Designing a nanobody against a Vibrio VRR-NUC protein

The target is a VRR-NUC domain-containing protein from Vibrio, possibly just one domain of it. The site is a surface of helices, strands and loops bearing both hydrophobic and charged side chains.

Target sequence: MSSVFDSALDALIQSKSSKRGLKYSKADSSPTRVEREAPEQKALVDWANVTTIAGYRIGEYLTHVPNEGKRGPLAQKQFKELGGKAGYPDLILDIPTKKYHGLRIEMKPPRQYRSKLSPAQKEWQERLNKVGYLAVVCYGLEEARSVIGAYLDSSD

Starting nanobody (VHH), 124 residues: QVQLQESGGGLVQAGGSLRLSCTVSGRTFFVYTLGWFRQAAGKGREFVAAMNVIFGNTYHTDSVKGRFTISKDSAKNTMYLQMNSLKPEDTAVYYCAHSDSVTGFLSPEDVDNWGQGTQVTVSS

Predicted complex (target, then binder):
């Protein structure tokens, strides 16, 4: 019996068993958290740009929210003055369903890296779900693809 | 903090049934996957069954398929494991487990929070 949850579990098993996860550069023998996330997010964006589900070209509706980044003191002050808030999810899928107003994805590297949500990220997840968005955390490309598929299939 | 509390364990004869309960409290908006692991004496924790609480999908390890059923009561924030046709091999401490990943977990390292565990003993 094949379901989106079962498919996501199978993909996770395959990723851990085969060691066929996304490659990181050799120069990154000890990559930071951000360096572990970026390849997975880029791969998801590349996939979205060539993928159609339920009549939607995913890349036309999936966008990145550039909330992260290293800023000098002046740039950080300006970010806050213009209403920037830490911890908002990395990705928005702006396709509504009967149950949800849209999908918000916090990207994390594959689960073997044991990334955790920051307090600000947790607050945003809670806030968004309370008001009718589906906000989720996805550990790597495989989880994100599975979530997008399930979101679009099960809700309409 | 998500908190998990198991109940329903006990001693039962082979062929009998038990229903385990796991009540979820705290910041439940992060609870996307709930499931059960078990640990027999001298062994590691092994996966038994899981449910995605958003999409409703379930998964069971092969050794319990057809005998164990995972379900939930959303009004009570409670997940259940109905265990039928119990065998002595099912004797273990059963742990409720949670993950903030929609795709769930397969090994103990993927679990974000554990319950305290409840003993199930199946006598021959």
């Amino acid at each position: 019996m094949s379901s989106v949850f079962d498919s996501a579990l199978d993909a996770l098993i395959q990723s851990k068993s085969s060691k066929r996860g996304l490659k990181y550069s050799k120069a990154d023998s000890s990559p930071t958290r951000v360096e572990r996330e970026a390849p997975e997010q880029k791969a998801l964006v590349d996939w979205a740009n060539v993928t159609t589900i339920a009549g939607y070209r995913i890349g036309e509706y999936l966008t990145h929210v550039p909330n992260e980044g290293k800023r000098g003191p002046l740039a950080q002050k300006q970010f806050k003055e213009l209403g920037g808030k830490a911890g908002y999810p990395d990705l928005i899928l702006d396709i509504p369903t009967k149950k949800y107003h849209g999908l918000r994805i916090e990207m994390k590297p594959p689960r073997q890296y044991r990334s955790k949500l920051s307090p600000a990220q947790k607050e945003w997840q809670e806030r968004l779900n309370k008001v009718g968005y589906l906000a989720v955390v996805c550990y790597g490309l495989e989880e994100a693809r599975s979530v997008i598929g399930a979101y679009l299939d099960s809700s309409d | 903090q998500v908190q998990l509390q198991e109940s329903g364990g006990g001693l039962v004869q082979a062929g009998g049934s038990l229903r385990l309960s796991c009540t979820v409290s705290g910041r439940t908006f992060f609870v996307y996957t709930l499931g059960w692991f078990r640990q027999a004496a001298g062994k590691g924790r092994e996966f038994v069954a899981a449910m995605n609480v958003i999409f409703g999908n379930t998964y069971h390890t092969d050794s319990v398929k057809g005998r164990f059923t995972i379900s939930k009561d959303s009004a009570k924030n409670t997940m259940y494991l109905q265990m039928n046709s119990l065998k002595p091999e099912d004797t273990a401490v059963y742990y409720c487990a949670h993950s903030d990943s929609v795709t769930g977990f397969l090994s103990p390292e993927d679990v974000d929070n554990w319950g305290q565990g409840t003993q199930v003993t199946v006598s021959s």

All structures and binding effects here are predicted by computation; none comes from experiment. Residues are numbered sequentially along each chain, not by an antibody scheme. Each round mutates the best nanobody so far, called the reference, and is compared with it. The first reference is the starting design, which has no reliable pose on the target.

1. Q: Phe55, in CDR2, has no assignable contacts yet. What does Phe55Thr do? A: The variant ranks lower and is dropped. Its pose is also uncertain, so contacts cannot explain the cost of trading a ring for a small polar side chain.

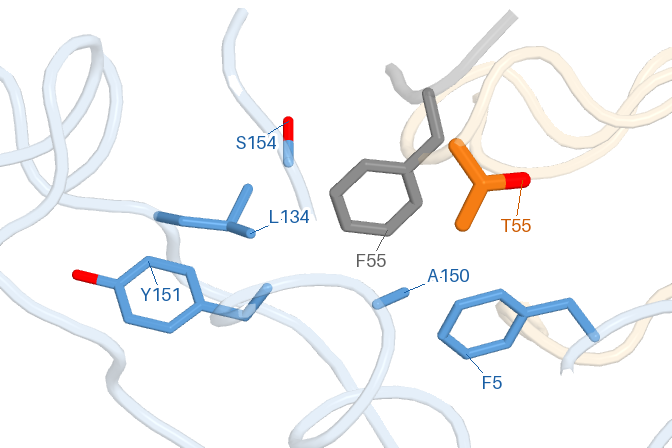
Phe55Thr with target Leu134, Ala150 and Tyr151; in close-ups the old side chain is gray, the new one orange and target residues blue. Only one of the repeated predictions is pictured each time, with dashes for its possible hydrogen bonds; the discussion ignores those that don't recur across predictions.

2. Q: How does Phe55Tyr, which keeps the ring and adds a hydroxyl, compare? A: Predicted binding is reduced, again without a settled pose. Both replacements add polarity, which may not suit this position. Phe55 stays.

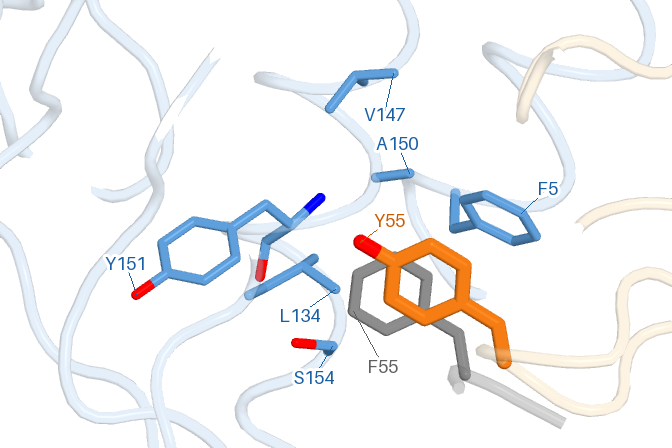
Phe55Tyr with target Leu134, Val147 and Tyr151.

3. Q: Neither Tyr32 in CDR1 nor Ser107 in CDR3 has a known partner. What follows from Tyr32Asn + Ser107Val? A: This is a far better predicted binder and becomes the reference. Neither new residue touches the target consistently, so the effect may be indirect, perhaps through loop shape. The credit cannot be divided between them.

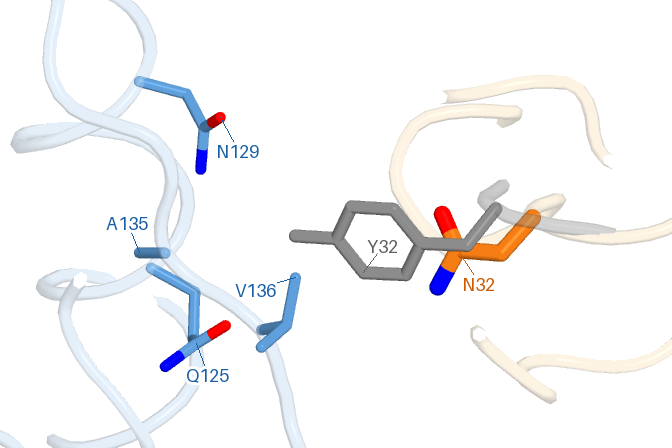
Tyr32Asn with target Gln125, Asn129 and Val136.

4. Q: Asp110 in CDR3 forms a salt bridge with target Lys16. What does Asp110Glu do? A: It ranks lower, so Asp110 stays. The bridge survives, but binder Asn57 and Tyr59 lose their packing against target Phe5 and Leu9, respectively. The longer acid may nudge the nanobody away from them.

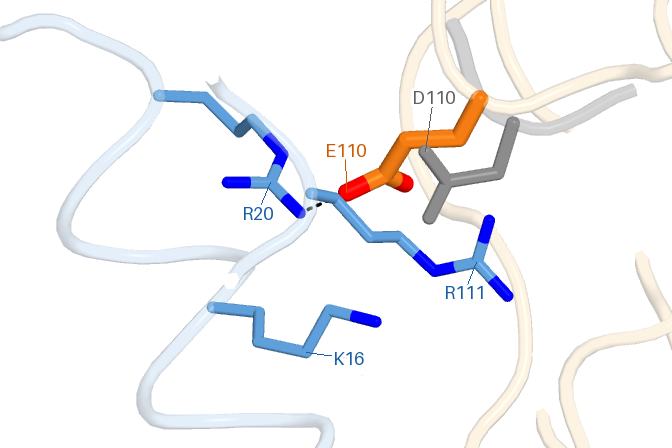
Asp110Glu with target Lys16, Arg20 and Arg111.

5. Q: Asn57 in CDR2 rests against target Met1 and Phe5. How does Asn57Asp fare? A: Predicted binding is reduced, and the mutation is discarded. Asp57 has no lasting contact, while binder Tyr59 leaves target Leu9 and binder Thr103 leaves target Leu12. A charge is probably unwelcome beside these hydrophobic residues.

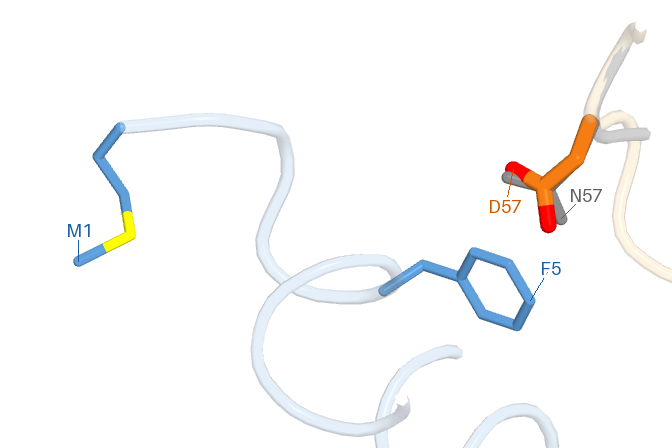
Asn57Asp with target Met1 and Phe5.

6. Q: Phe30 in CDR1 packs against target Leu117, Lys122 and Gln125. What is the effect of Phe30Asn? A: The variant ranks higher and is the new reference. Asn30 holds no steady contact, and binder Asn57 leaves target Phe5. However, binder Arg27, Phe29 and Val102 gain packing against target Glu126, Lys122 and Glu143, respectively. Removing one ring may let its neighbors settle closer.

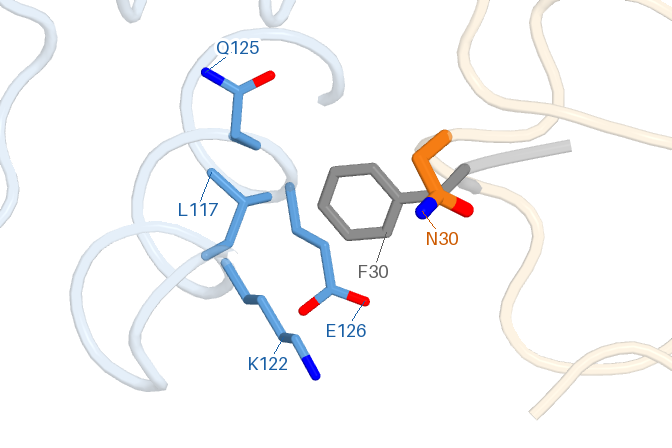
Phe30Asn with target Leu117, Lys122 and Gln125.

7. Q: In CDR3, Ser101 grazes target Arg111, while Glu109 lies against target Arg20 and makes a backbone hydrogen bond to target Arg114. What about Ser101Lys + Glu109Leu? A: Predicted binding is greatly reduced, and the pair is dropped. No reliable pose remains. Both mutations make the loop more positive near target arginines, but this round cannot separate their effects.

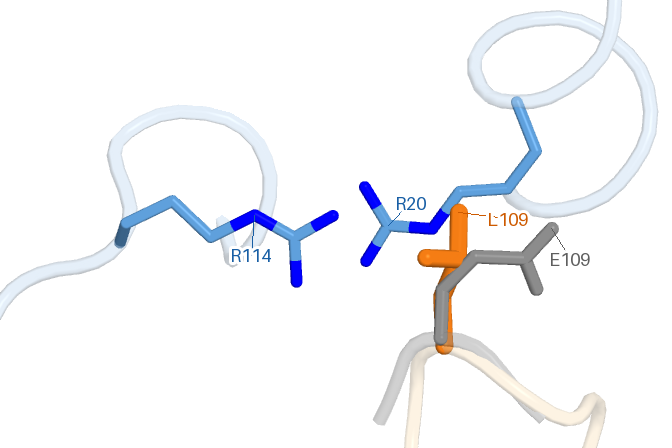
Glu109Leu, overlaid on the reference pose, with target Arg20 and Arg114.

8. Q: Arg27 in CDR1 packs and forms a salt bridge with target Glu126, near the like charge of target Lys122. Asp100 in CDR3 has a salt bridge to target Arg111, plus packing and a hydrogen bond with target Tyr139. How does Arg27Tyr + Asp100Phe do? A: It ranks far lower and is discarded. In a different pose, Tyr27 meets target Asn129 and Lys130, while Phe100 lies against target Gln125 and Glu126 and hydrogen-bonds backbone to backbone with target Val137. These contacts apparently cannot replace the lost charge pairs.

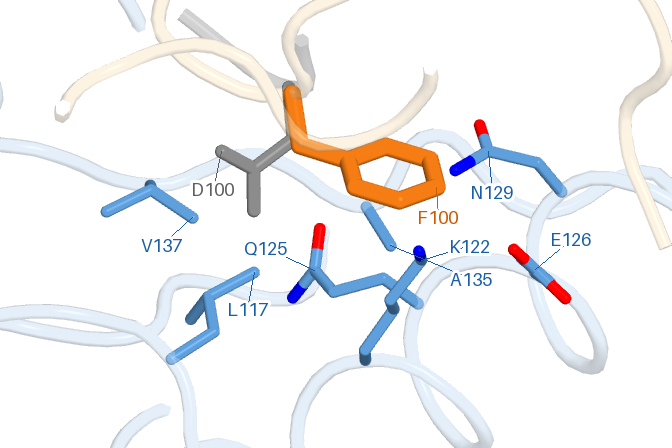
Asp100Phe, with the old binder overlaid on the new pose, and target Gln125, Glu126 and Val137.

9. Q: What does Glu109Leu do alone, where the glutamate touches target Arg20 and Arg114? A: It gives a poorer predicted binder, so Glu109 stays. The pose shifts, placing Leu109 against target Arg111 and Gln112. Binder Asp100 gains packing with target Val137, but binder Arg27 moves from target Lys122 and stops packing against Glu126, and binder Phe55 leaves target Val147. An acid likely suits this arginine-rich area better.

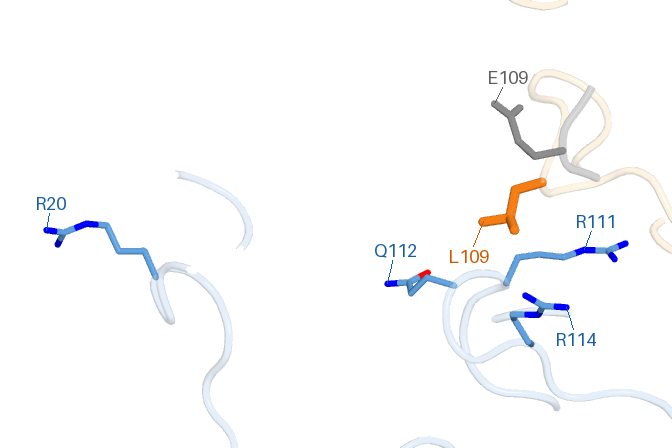
Glu109Leu with target Arg20, Arg111, Gln112 and Arg114.

10. Q: Thr103 in CDR3 packs against target Glu143. What happens with Thr103Val, which swaps a hydroxyl for a methyl? A: The design ranks much lower and is set aside. Val103 adds target Leu9 and Leu12 to its contacts, but the pose shifts. Binder Phe29 slides from target Lys122 and Gln125 to Asn129 and Lys130, and binder Asn30 meets target Gln125. The added hydrophobic packing may pull CDR1 out of place.

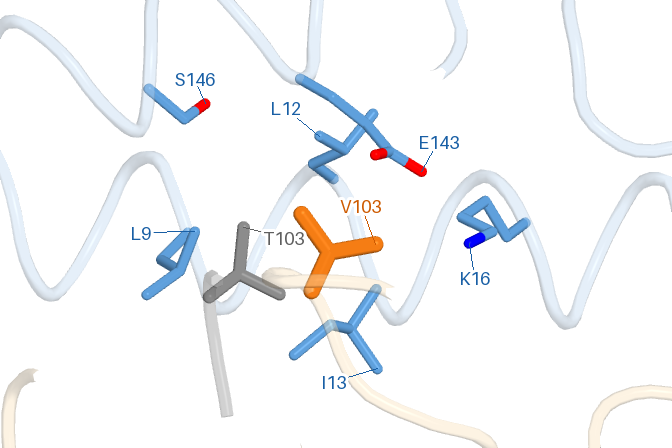
Thr103Val with target Leu9, Leu12 and Glu143.

11. Q: Ser101 only brushes target Arg111. How does Ser101Lys fare alone? A: Predicted binding is sharply reduced, so Ser101 stays. The pose becomes uncertain, showing that this mutation suffices for a loss like that of round 7. Lysine may crowd or repel target Arg111.

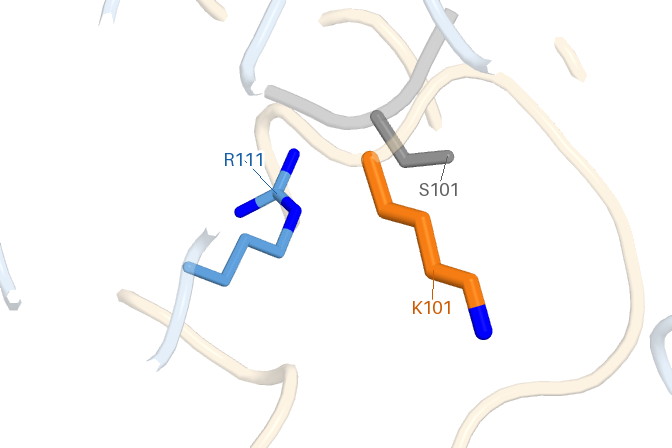
Ser101Lys with target Arg111.

12. Q: Tyr59 in CDR2 makes light contact with target Leu9. What does Tyr59Lys bring? A: The result is a much poorer predicted binder and is dropped. Lys59 forms a salt bridge with target Asp10, and binder Ser101 hydrogen-bonds to target Glu143. But the pose shifts, separating binder Asp100, Phe55 and Arg27 from target Arg111, Val147 and Lys122, respectively. The new bridge seems to cost more valuable contacts.

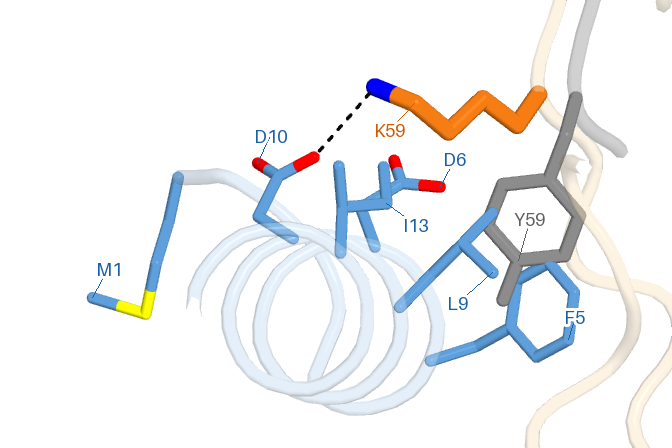
Tyr59Lys with target Leu9 and Asp10.

13. Q: Arg27 pairs with target Glu126 while sitting near target Lys122. What is the effect of Arg27Tyr alone? A: It ranks far lower and is not kept. No dependable pose emerges. The salt bridge probably outweighs any repulsion from the lysine.

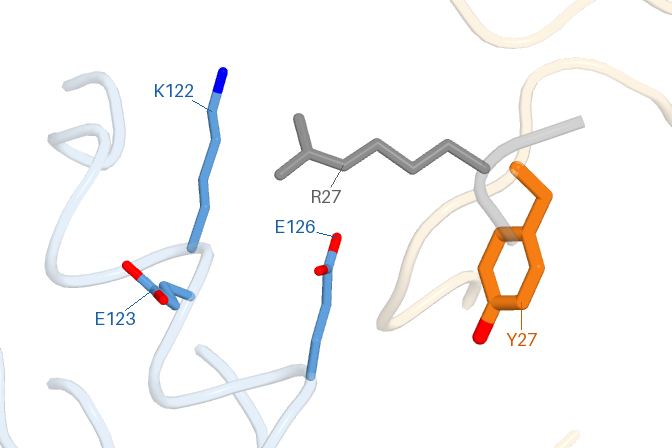
Arg27Tyr with target Lys122, Glu123 and Glu126.

14. Q: How does Arg27Val, a smaller side chain in place of target Glu126's partner, compare? A: Predicted binding is greatly reduced, and Arg27 stays. The pose is again unresolved. A large and a small neutral residue fare alike, suggesting that arginine's charge and reach matter.

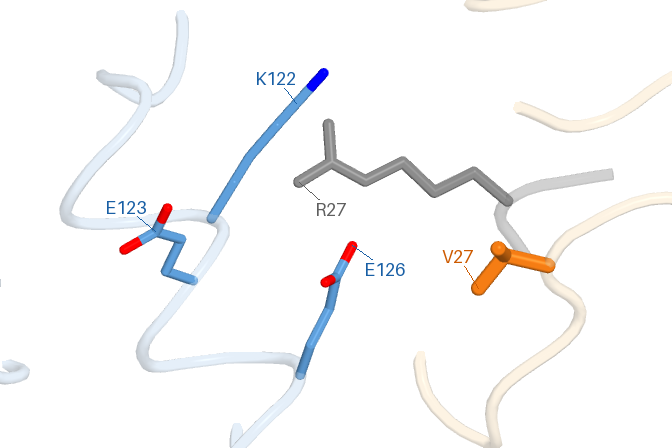
Arg27Val with target Lys122, Glu123 and Glu126.

15. Q: In the current reference, Val107 packs against target Lys16. What follows from Val107Lys? A: The variant ranks much lower and is discarded. Lys107 finds no stable partner. As the pose shifts, binder Glu109 loses its backbone hydrogen bond to target Arg114, and binder Arg27 moves from target Lys122. Repulsion from target Lys16 is a plausible cause.

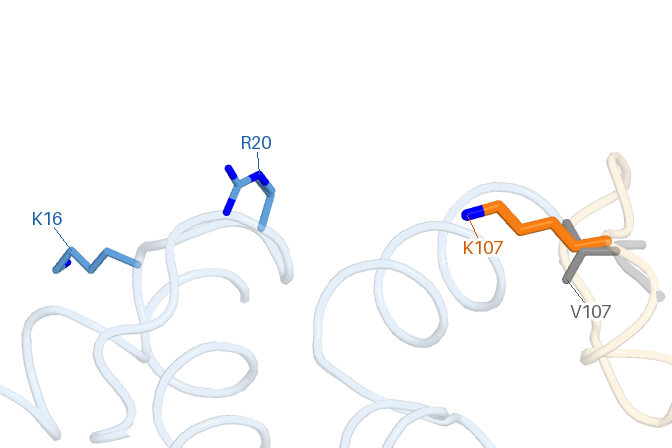
Val107Lys with target Lys16 and Arg20.

16. Q: Phe105 in CDR3 packs against target Leu9 and Leu12. What does Phe105Arg do? A: Predicted binding is improved, making this the reference. Arg105 has no persistent target contact, so the contacts do not explain the gain. The ring's packing appears dispensable.

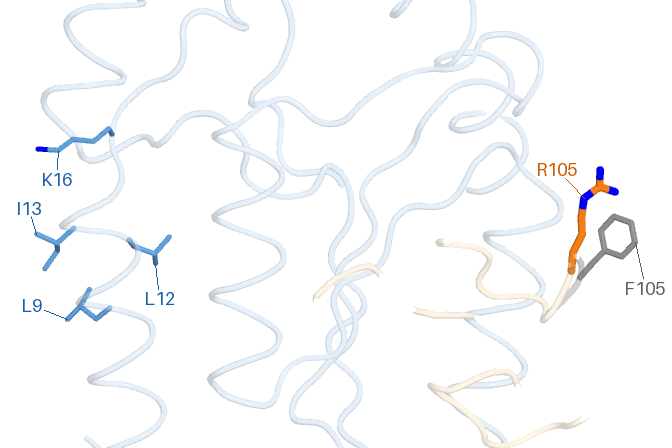
Phe105Arg with target Leu9, Leu12 and Lys16.

17. Q: Asp100 engages target Arg111 and Tyr139. How does Asp100Phe fare alone? A: It is a far poorer predicted binder, so Asp100 stays. No pose can be trusted. Phenylalanine can make neither the salt bridge nor the side-chain hydrogen bond, which likely explains the loss.

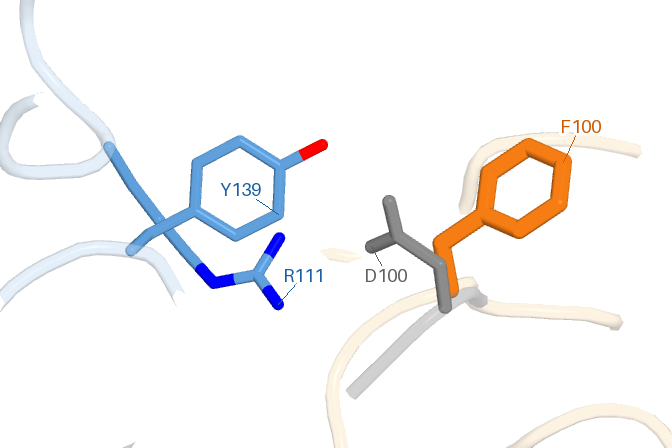
Asp100Phe, overlaid on the reference pose, with target Arg111 and Tyr139.

18. Q: What about Asp100Leu, closer in size to the aspartate that binds target Arg111 and Tyr139? A: It ranks far lower and is dropped. Its pose is uncertain too, suggesting that the missing carboxylate matters more than bulk.

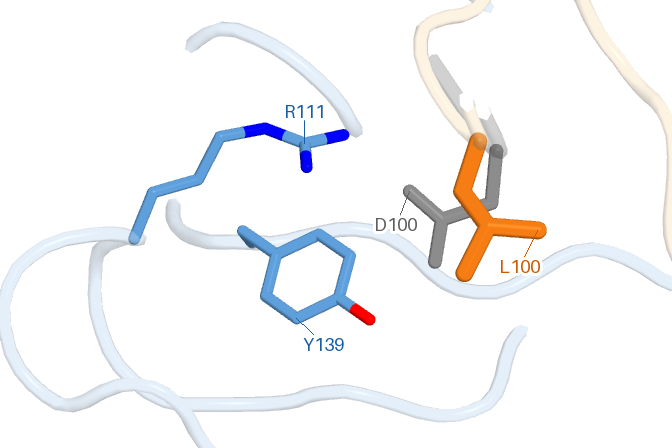
Asp100Leu, overlaid on the reference pose, with target Arg111 and Tyr139.

The best design overall is that of round 16, carrying Phe30Asn + Tyr32Asn + Phe105Arg + Ser107Val. It ranks far higher than the start, and its interface is predicted with confidence.

Final sequence: QVQLQESGGGLVQAGGSLRLSCTVSGRTFNVNTLGWFRQAAGKGREFVAAMNVIFGNTYHTDSVKGRFTISKDSAKNTMYLQMNSLKPEDTAVYYCAHSDSVTGRLVPEDVDNWGQGTQVTVSS

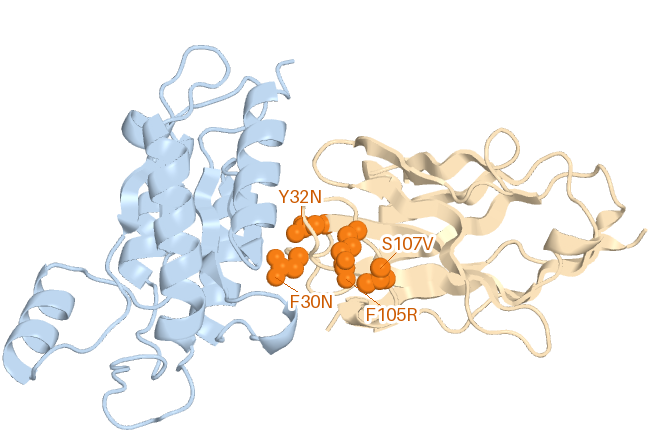
The final complex, with the target pale blue, the binder pale orange and side chains that differ from the start as orange spheres.

The predictions favor a binder with two charged anchors: Asp100 for target Arg111 and Tyr139, and Arg27 for target Glu126. They also favor a nonpolar ring at binder position 55, which packs against target Leu134, Val147, Ala150 and Tyr151, and a small polar Thr103 beside target Glu143. Further packing comes from binder residues never varied here: Phe29 against target Leu117, Lys122, Gln125 and Glu126; Ile54 against target Leu134; and Val102 against target Val136, Glu143 and Val147.

None of the retained mutations lies among these main contacts. Binder positions 30 and 105 do better with polar side chains than with phenylalanine, and Asn32 and Val107 are supported as a pair. The predictions argue against hydrophobic replacements for either anchor or for binder Glu109, lysine at binder 101 or 107 near the target's basic residues, a charge at binder 57 or 59, and a longer acid at binder 110. Above all, they disfavor new contacts that move the nanobody off its existing ones.